User: The target is a response regulatory domain-containing protein from Bacteriovoracales, and the binder is a nanobody; each is numbered sequentially along the chain shown.
Target sequence: MSDKQFHIVVVDDEQAIEMLFKAFFDAEISSQEMKISYVSLASKCLDILDSGESVQLILSDINMPEMNGFEFLDIMKEKYPAIPVFMISAYGSKDYIDKATDKGAKGFFVKPFDFDEIKTKVEEIAQK
Starting nanobody: QVQLQESGGGLVQAGGSLRLSCAGSGRLSDIDYLAWFRQAPGKEREFVSSINTRSDSTVYRDSVKGRFTIARDNAANAVYLQMNSLKPEDTAVYYCAALDLLDKEVYWGQGTQVTVSS

A model of the two together, with the target as the first chain:
């Protein structure tokens, strides 16, 4: 059996974010060490999880249509508490960060973030 | 709204250098990422390089690492791409892009042609 890929789901309706993730992690994706799924809605992330697909990390925007990131965190805490969720948001006020933390987020990246920081977190999670 | 205009393209022999410039009509320091993309005939537009305007952290496509350098100059309201050790496969129209994550907009320039002959 082959080892499982490290699967990240990025929940963000921003085209620029997908382009940047693809570029930064191009080597890891090409070597199949990593899989990154890009979805524009929290409901589509939940569809991936409900299908039984293994996911090691979720990066989610807060300001999303249909289901915002705080509502999404509530569902994740109840249904999939073992999967770490980090928020990525243009809004980095203390109130936003505190609310996300209270709802179980494992961290918070304020846009525009540096991809080296994302890579560091991926490596930390992959070692566990 | 941001309007972008590239310049500095042209014909150069393999191994040569070019410096592309991109001037903006709004404060580029207010944009989240500034980037260069390129498109060769018959191919999709591909990422080349980006710079985070808050941290100056950069990202490069693997095939250009060590040869290309992105930089910005706030006083000139511009972003640059220094291209060294050019190869024929670098031939493309190069586009400047401004990525506004808050407004979820990507602003594109008109493009400048770079042709690298062997």
């Amino acid at each position: 059996m082959s080892d499982k890929q490290f699967h990240i789901v990025v929940v963000d309706d921003e085209q620029a974010i997908e382009m940047l993730f693809k570029a930064f992690f191009d080597a890891e994706i090409s070597s199949q060490e990593m899989k990154i799924s890009y979805v524009s809605l929290a409901s589509k992330c939940l569809d991936i999880l409900d299908s039984g697909e293994s996911v090691q990390l979720i990066l989610s925007d807060i300001n999303m249509p249909e289901m915002n990131g705080f509502e999404f965190l509530d569902i994740m805490k109840e249904k999939y508490p073992a999967i770490p969720v980090f928020m990525i948001s243009a809004y980095g006020s203390k109130d936003y960060i505190d609310k996300a933390t209270d709802k179980g987020a494992k961290g918070f990246f304020v846009k525009p973030f540096d991809f080296d920081e994302i890579k560091t977190k991926v490596e930390e999670i992959a070692q566990k | 709204q941001v309007q972008l205009q590239e310049s500095g393209g042209g014909l150069v022999q393999a191994g040569g250098s070019l410096r592309l410039s991109c001037a903006g009509s709004g404060r580029l320091s207010d944009i989240d990422y500034l980037a260069w993309f390129r498109q060769a005939p018959g191919k999709e537009r591909e990422f080349v390089s980006s710079i985070n305007t808050r941290s100056d952290s950069t990202v490069y496509r693997d095939s250009v690492k060590g040869r290309f350098t992105i930089a910005r100059d706030n006083a000139a309201n511009a972003v640059y791409l220094q291209m060294n050790s050019l190869k024929p496969e670098d031939t493309a129209v190069y586009y400047c892009a401004a990525l506004d994550l808050l407004d979820k907009e990507v602003y594109w320039g008109q493009g400048t042609q770079v042709t690298v002959s062997s």
All structures and binding outcomes discussed here are computed predictions, not laboratory measurements.

User: The starting sequence is the current lead. The first design carries Y33L and L101D. In the lead, the binder's Tyr33 packs against the target's Leu20 and Pro112 and hydrogen-bonds to the backbone of Phe113, while Leu101 packs on Glu14, Ile17 and Lys111. Would this pair disrupt binding to the target?

Model: Yes, binding is predicted to be badly disrupted, so the lead stays. The model finds no dependable placement for either new side chain. Leu33 cannot make tyrosine's side-chain hydrogen bond, and Asp101 would bring negative charge towards Glu14; either could plausibly contribute.

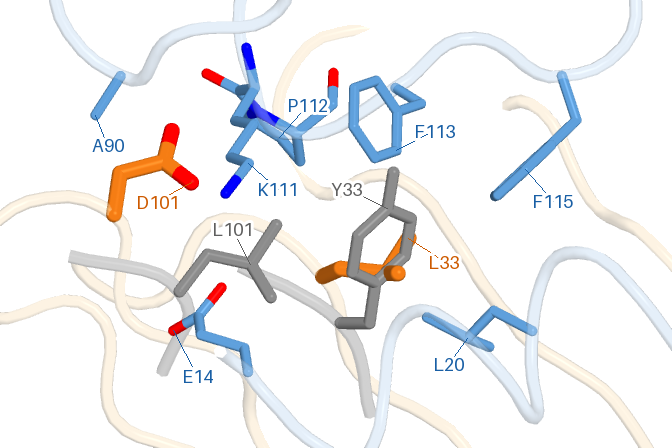
Y33L and L101D near the target's Leu20, Glu14, Lys111, Pro112 and Phe113, with old side chains gray, new ones orange and target residues blue. These views use one predicted model apiece and draw its polar contacts as dashes; some don't hold up in repeat predictions, and the text doesn't count them.

User: Next, from the same lead, Y33F comes with L102S. Tyr33 has the contacts just described, and Leu102 packs on the target's Ala90. Would one anticipate this design to bind less well than the current lead?

Model: Yes, much weaker binding is anticipated by the model, and the lead is unchanged. Neither Phe33 nor Ser102 is placed reliably. Phenylalanine keeps the aromatic ring but lacks the hydroxyl, so losing the hydrogen bond to Phe113 is a likely part of the problem. Ser102 is also smaller and more polar, so the blame can't be assigned.

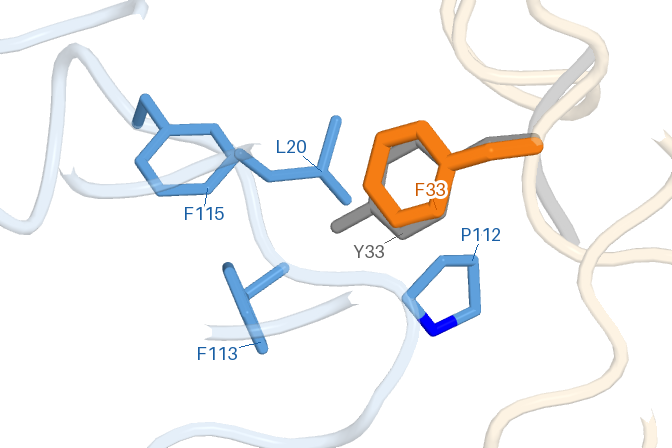
Y33F beside the target's Leu20, Pro112, Phe113 and Phe115.

User: Now L102Q and K104Y. Leu102 packs on Ala90; Lys104 packs on Asp13 and Glu14, forms a salt bridge with Asp13 and hydrogen-bonds to the backbone of Asn63. Should these changes be avoided?

Model: Yes, predicted binding drops steeply, and the lead holds. The model settles on no clear position for Gln102 or Tyr104. The likely reason is charge: tyrosine is neutral and cannot replace lysine's salt bridge with an acidic patch.

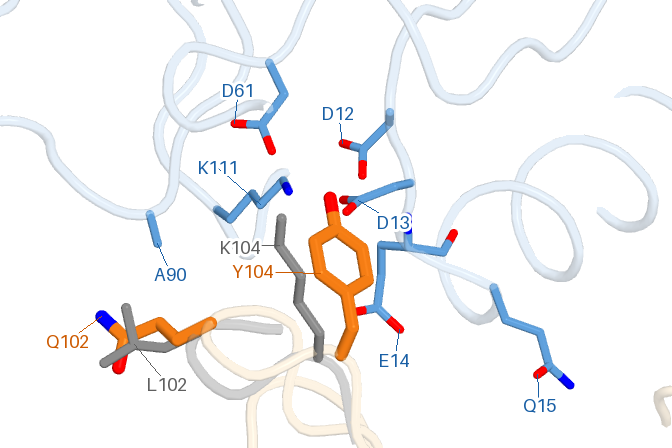
K104Y and L102Q laid onto the earlier design's pose, near the target's Asp12, Asp13, Asp61 and Ala90.

User: D32G and L99F come next. Asp32 packs on Pro112, and Leu99 packs on Ala16 and Leu20. How does this design compare with the current lead in its binding?

Model: It is predicted to bind better, and it becomes the current lead. Gly32 keeps only a marginal contact with Pro112, while Phe99 reaches Met19 as well as Ala16 and Leu20. Elsewhere, Tyr33 now also packs on Phe115, and Arg54 gains a hydrogen bond to the backbone of Pro112, though Leu101 loses Glu14. A larger hydrophobic side chain at 99 probably suits this greasy surface, but the two changes were not separated.

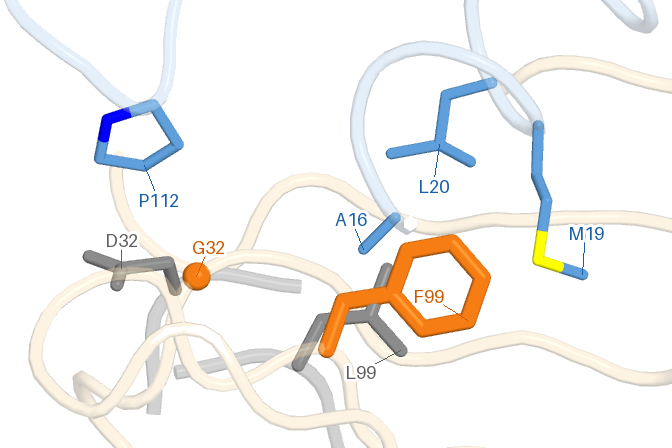
L99F and D32G near the target's Ala16, Met19, Leu20 and Pro112.

User: From this new lead, take N52Y with R54L. Asn52 hydrogen-bonds to the backbone of Pro112 and Phe113 and to Asp114, and packs on Pro112. Arg54 packs on Pro112 and hydrogen-bonds to its backbone. Does predicted binding rise?

Model: No, it falls sharply in the model, and the lead is kept. No trustworthy arrangement emerges for Tyr52 or Leu54. Leucine has no polar group to replace arginine's hydrogen bond, and tyrosine is much bulkier than asparagine, so both may hurt.

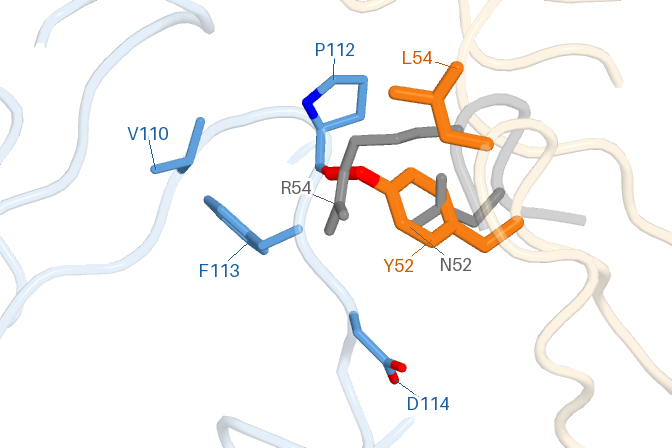
N52Y and R54L near the target's Val110, Pro112, Phe113 and Asp114.

User: S57T and L101V are next. Ser57 packs on the target's Asp114, and Leu101 in this lead packs on Lys111 and Pro112. Would they disrupt binding?

Model: No, they are predicted to enhance it, and this design becomes the current lead. Thr57 still packs on Asp114 and now hydrogen-bonds to it; Val101 keeps Lys111 and Pro112. Lys104 gains a salt bridge with Asp12, although it also sits near the like-charged Lys111. The added polar and charged contacts may explain the gain, without showing which change matters more.

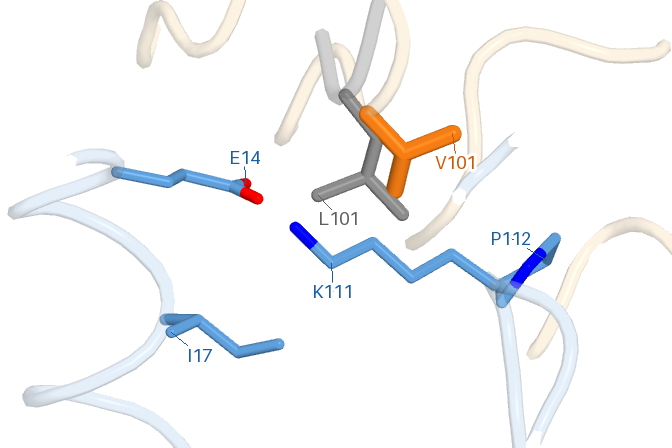
L101V near the target's Glu14, Ile17, Lys111 and Pro112.

User: Then T57Y and K104L. Thr57 has the Asp114 contacts just named. Lys104 now forms salt bridges with Asp12, Asp13 and Asp61 and packs on Glu14, with Lys111 close by. Would one anticipate weaker binding than the current lead?

Model: Yes, far weaker binding is anticipated in the prediction, so nothing is carried forward. Both new residues lack a confident position. Leucine has no charge to offer the three aspartates, which is probably costly, though the bulky Tyr57 may add to the damage.

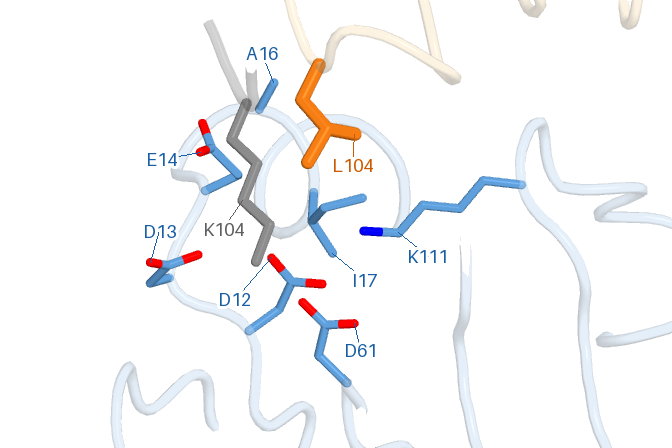
K104L near the target's Asp12, Asp13, Asp61 and Lys111.

User: What about R54M with K104F? Arg54 packs on Pro112 and hydrogen-bonds to its backbone; Lys104 holds the same aspartates. Should the pair be avoided?

Model: Yes, the predicted drop is large, and the lead remains. The model can't place Met54 or Phe104 with confidence. Phenylalanine is hydrophobic and uncharged, so it likely fits the acidic patch poorly; Met54 also gives up arginine's charge and hydrogen-bonding ability.

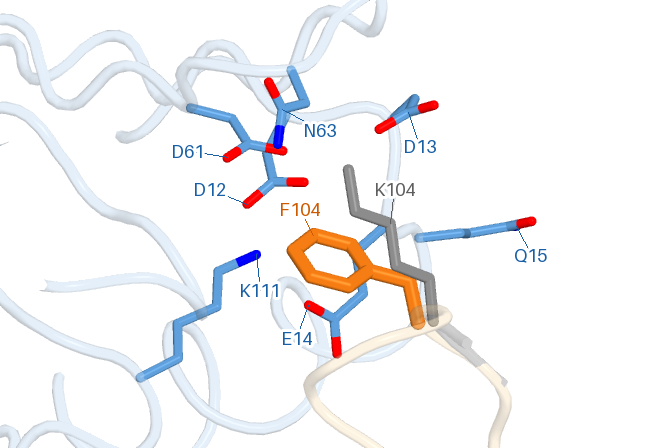
K104F laid onto the earlier design's pose, near the target's Asp12, Asp13, Glu14 and Asp61.

User: Consider S55P and T57I. Ser55 hydrogen-bonds to Asp114; Thr57 hydrogen-bonds to and packs on the same residue. How does this design compare with the current lead?

Model: It is predicted to bind much worse, so the lead stands. Pro55 makes no lasting contact with the target, and Ile57 packs on Asp114 without the hydrogen bond. Asn52 also loses its hydrogen bonds to Asp114 and the Pro112 backbone, and Arg54 loses its packing on Pro112. Both new side chains lack a hydroxyl, which probably leaves Asp114 poorly satisfied.

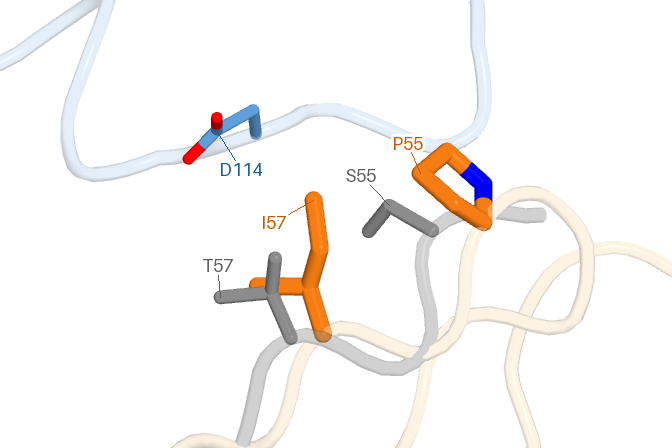
T57I and S55P near the target's Asp114.

User: Next come V101L and L102V. Val101 packs on Lys111 and Pro112; Leu102 now packs on the target's Tyr91. Does predicted binding rise?

Model: No, it falls clearly, though less than in the other weakened designs so far, and the lead is retained. Leu101 adds Ile17 to its contacts, and Val102 packs on Ala90 instead of Tyr91. Lys104, however, loses its salt bridge with Asp12, along with its closeness to Lys111. That lost charge pairing may outweigh the extra hydrophobic contact.

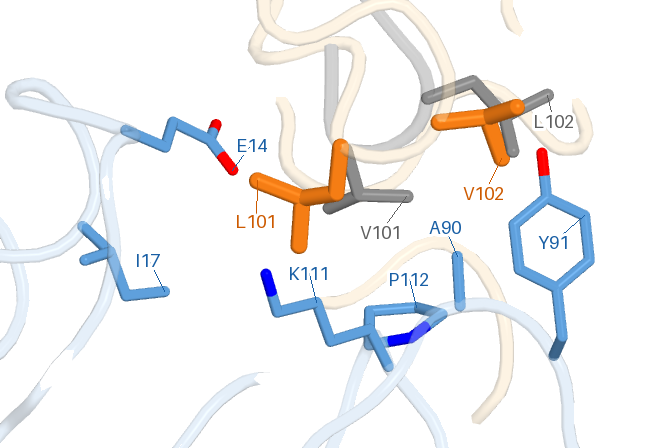
V101L and L102V near the target's Ile17, Ala90, Tyr91, Lys111 and Pro112.

User: N52Y returns, this time with V101I. Asn52 still bonds to Asp114 and to the backbone of Pro112 and Phe113, and Val101 packs on Lys111 and Pro112. Would this disrupt binding?

Model: Yes, severely, according to the prediction; the lead does not change. Neither Tyr52 nor Ile101 gets a reliable position. Valine to isoleucine is a modest change, so replacing the compact, polar Asn52 looks the likelier cause, though this design can't prove it.

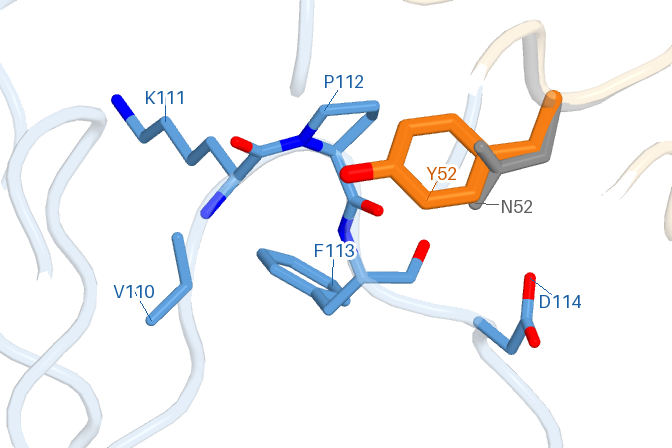
N52Y laid onto the earlier design's pose, near the target's Pro112, Phe113 and Asp114.

User: Now S55A with K104Y. Ser55 hydrogen-bonds to Asp114, and Lys104 bridges Asp12, Asp13 and Asp61. Would one anticipate weaker binding?

Model: Yes, much weaker binding is anticipated computationally, and the lead stays put. The model offers no firm placement for Ala55 or Tyr104. Alanine removes the hydroxyl and tyrosine removes the positive charge, so two polar links to acidic residues are probably lost together.

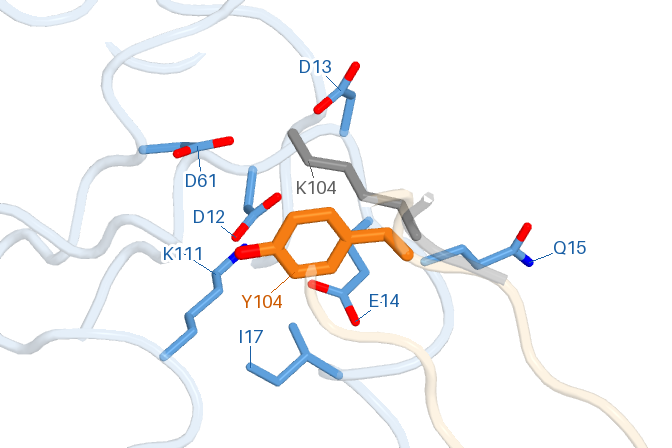
K104Y laid onto the earlier design's pose, near the target's Asp12, Asp13, Asp61 and Lys111.

User: G32L and V101L follow. Gly32 only just makes contact with Pro112; Val101 packs on Lys111 and Pro112. Should they be avoided?

Model: Yes, together they bring a steep predicted drop, and the lead survives. Both leucines lack a confident position. Leu101 was present in earlier, better-placed designs, so the bulky hydrophobic group at 32 is the stronger suspect, but that remains an inference.

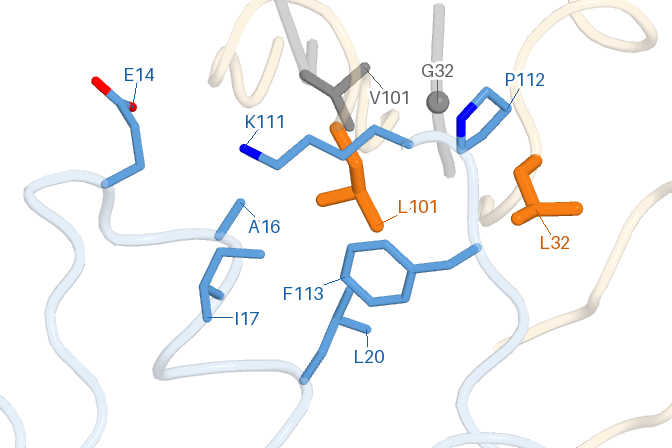
V101L and G32L near the target's Ile17, Leu20, Lys111 and Pro112.

User: Take G32D, which restores the starting residue, with K104N. Gly32 has its slight contact with Pro112, and Lys104 its three salt bridges. How does this design compare?

Model: It is predicted to bind far worse than the current lead, which is kept. Asp32 and Asn104 are both left without a clear placement. Asparagine is polar but uncharged, so it can't form lysine's salt bridges. Since Asp32 was tolerated in the starting design, the loss at 104 is the likelier cause.

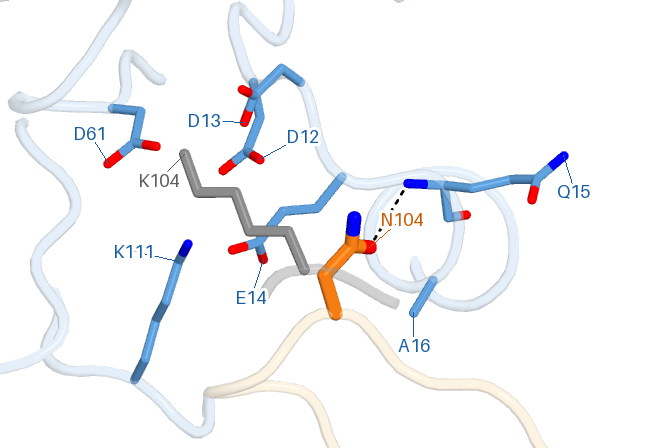
K104N near the target's Asp12, Asp13, Glu14 and Asp61.

User: And G32V with N52S? Gly32 barely meets Pro112, while Asn52 bonds to Asp114 and the backbone of Pro112 and Phe113. Does predicted binding rise?

Model: No, it falls a long way, and the lead is unchanged. Val32 and Ser52 have no dependable pose. Serine is polar but smaller than asparagine, so it may not sustain the same set of bonds; the contacts don't show how much Val32 contributes.

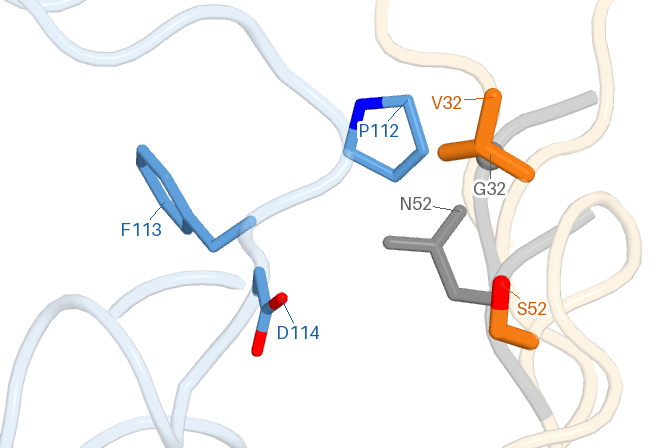
N52S and G32V near the target's Pro112, Phe113 and Asp114.

User: Then N52R and S55M. Asn52 has those same bonds, and Ser55 hydrogen-bonds to Asp114. Would this disrupt binding?

Model: Yes, the model predicts a large loss, and the lead remains. It cannot settle Arg52 or Met55. Arginine's positive charge near Asp114 might have seemed favorable, so charge alone doesn't explain the result. Arginine's greater size and the loss of serine's hydroxyl are possible reasons.

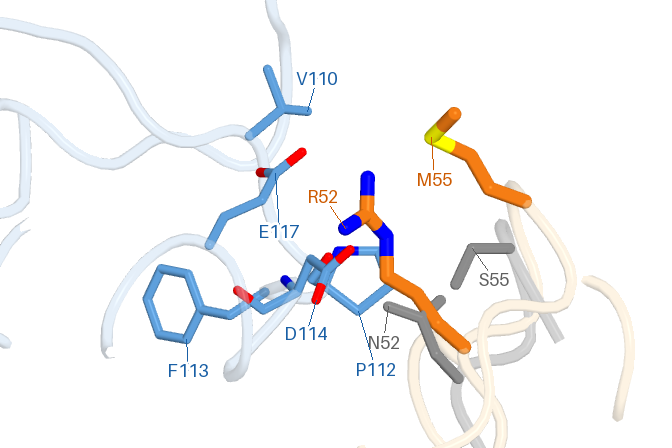
N52R and S55M near the target's Pro112, Phe113, Asp114 and Glu117.

User: Finally, Y33M and K104H. Tyr33 packs on Leu20, Pro112 and Phe115 and hydrogen-bonds to the Phe113 backbone; Lys104 bridges the three aspartates. Would one anticipate weaker binding than the current lead?

Model: Yes, considerably weaker binding is anticipated by the model, so the lead stands. Met33 and His104 are not placed with any confidence. Methionine lacks tyrosine's ring and hydroxyl, and histidine is mostly uncharged near neutral pH, so both anchors are probably weakened.

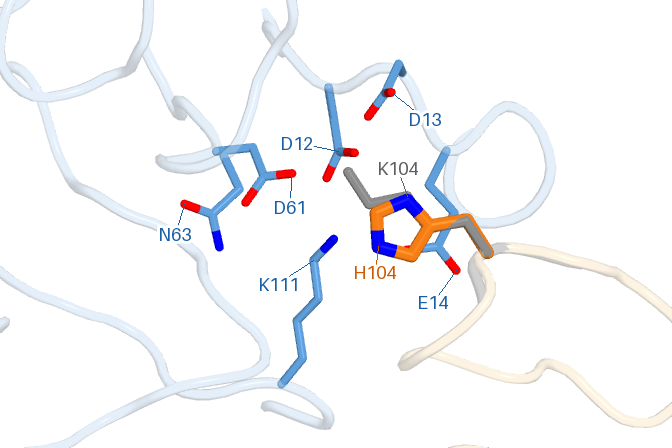
K104H laid onto the earlier design's pose, near the target's Asp12, Asp13, Asp61 and Lys111.

User: Which design is best overall?

Model: The one carrying D32G, L99F, S57T and L101V is predicted to bind better than the start, with a moderately confident interface.
Final sequence: QVQLQESGGGLVQAGGSLRLSCAGSGRLSDIGYLAWFRQAPGKEREFVSSINTRSDTTVYRDSVKGRFTIARDNAANAVYLQMNSLKPEDTAVYYCAAFDVLDKEVYWGQGTQVTVSS

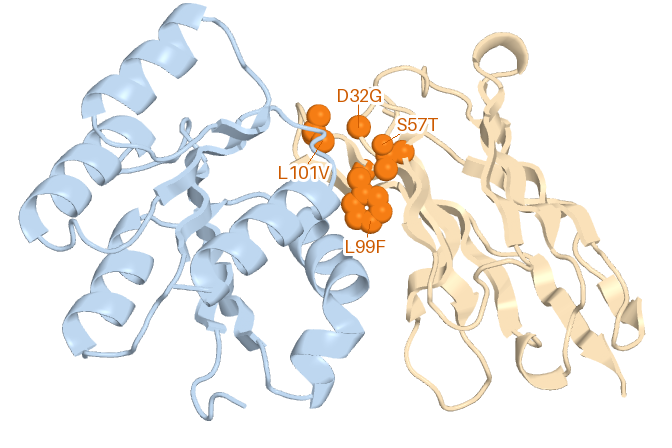
The whole final complex, with the target pale blue, the binder pale orange and the changed side chains as orange spheres.

User: What does this target want from a binder?

Model: The predictions favor a positive charge at 104, where lysine meets Asp12, Asp13 and Asp61. Every replacement tried there, whether aromatic, aliphatic or neutral polar, coincides with a large predicted loss, though always alongside another change.

They also favor tyrosine at 33, combining hydrophobic packing with a hydrogen bond to the Phe113 backbone; Leu, Phe and Met all appear in much weaker designs. At 99, a large hydrophobic residue such as phenylalanine suits Ala16, Met19 and Leu20.

Around Pro112 and Asp114, small or medium polar side chains look best: asparagine at 52, serine at 55 and threonine at 57, with arginine at 54 reaching the Pro112 backbone. Bulky or purely hydrophobic replacements here are best avoided, and even serine at 52 appears in a failing pair.

Glycine at 32 seems preferable to bulky Leu or Val. Position 101 accepts valine or leucine, but aspartate near Glu14 looks risky. At 102, leucine is the safest choice, since Ser, Gln and Val all appear in weaker designs. Because changes came in pairs, these are leanings rather than isolated effects.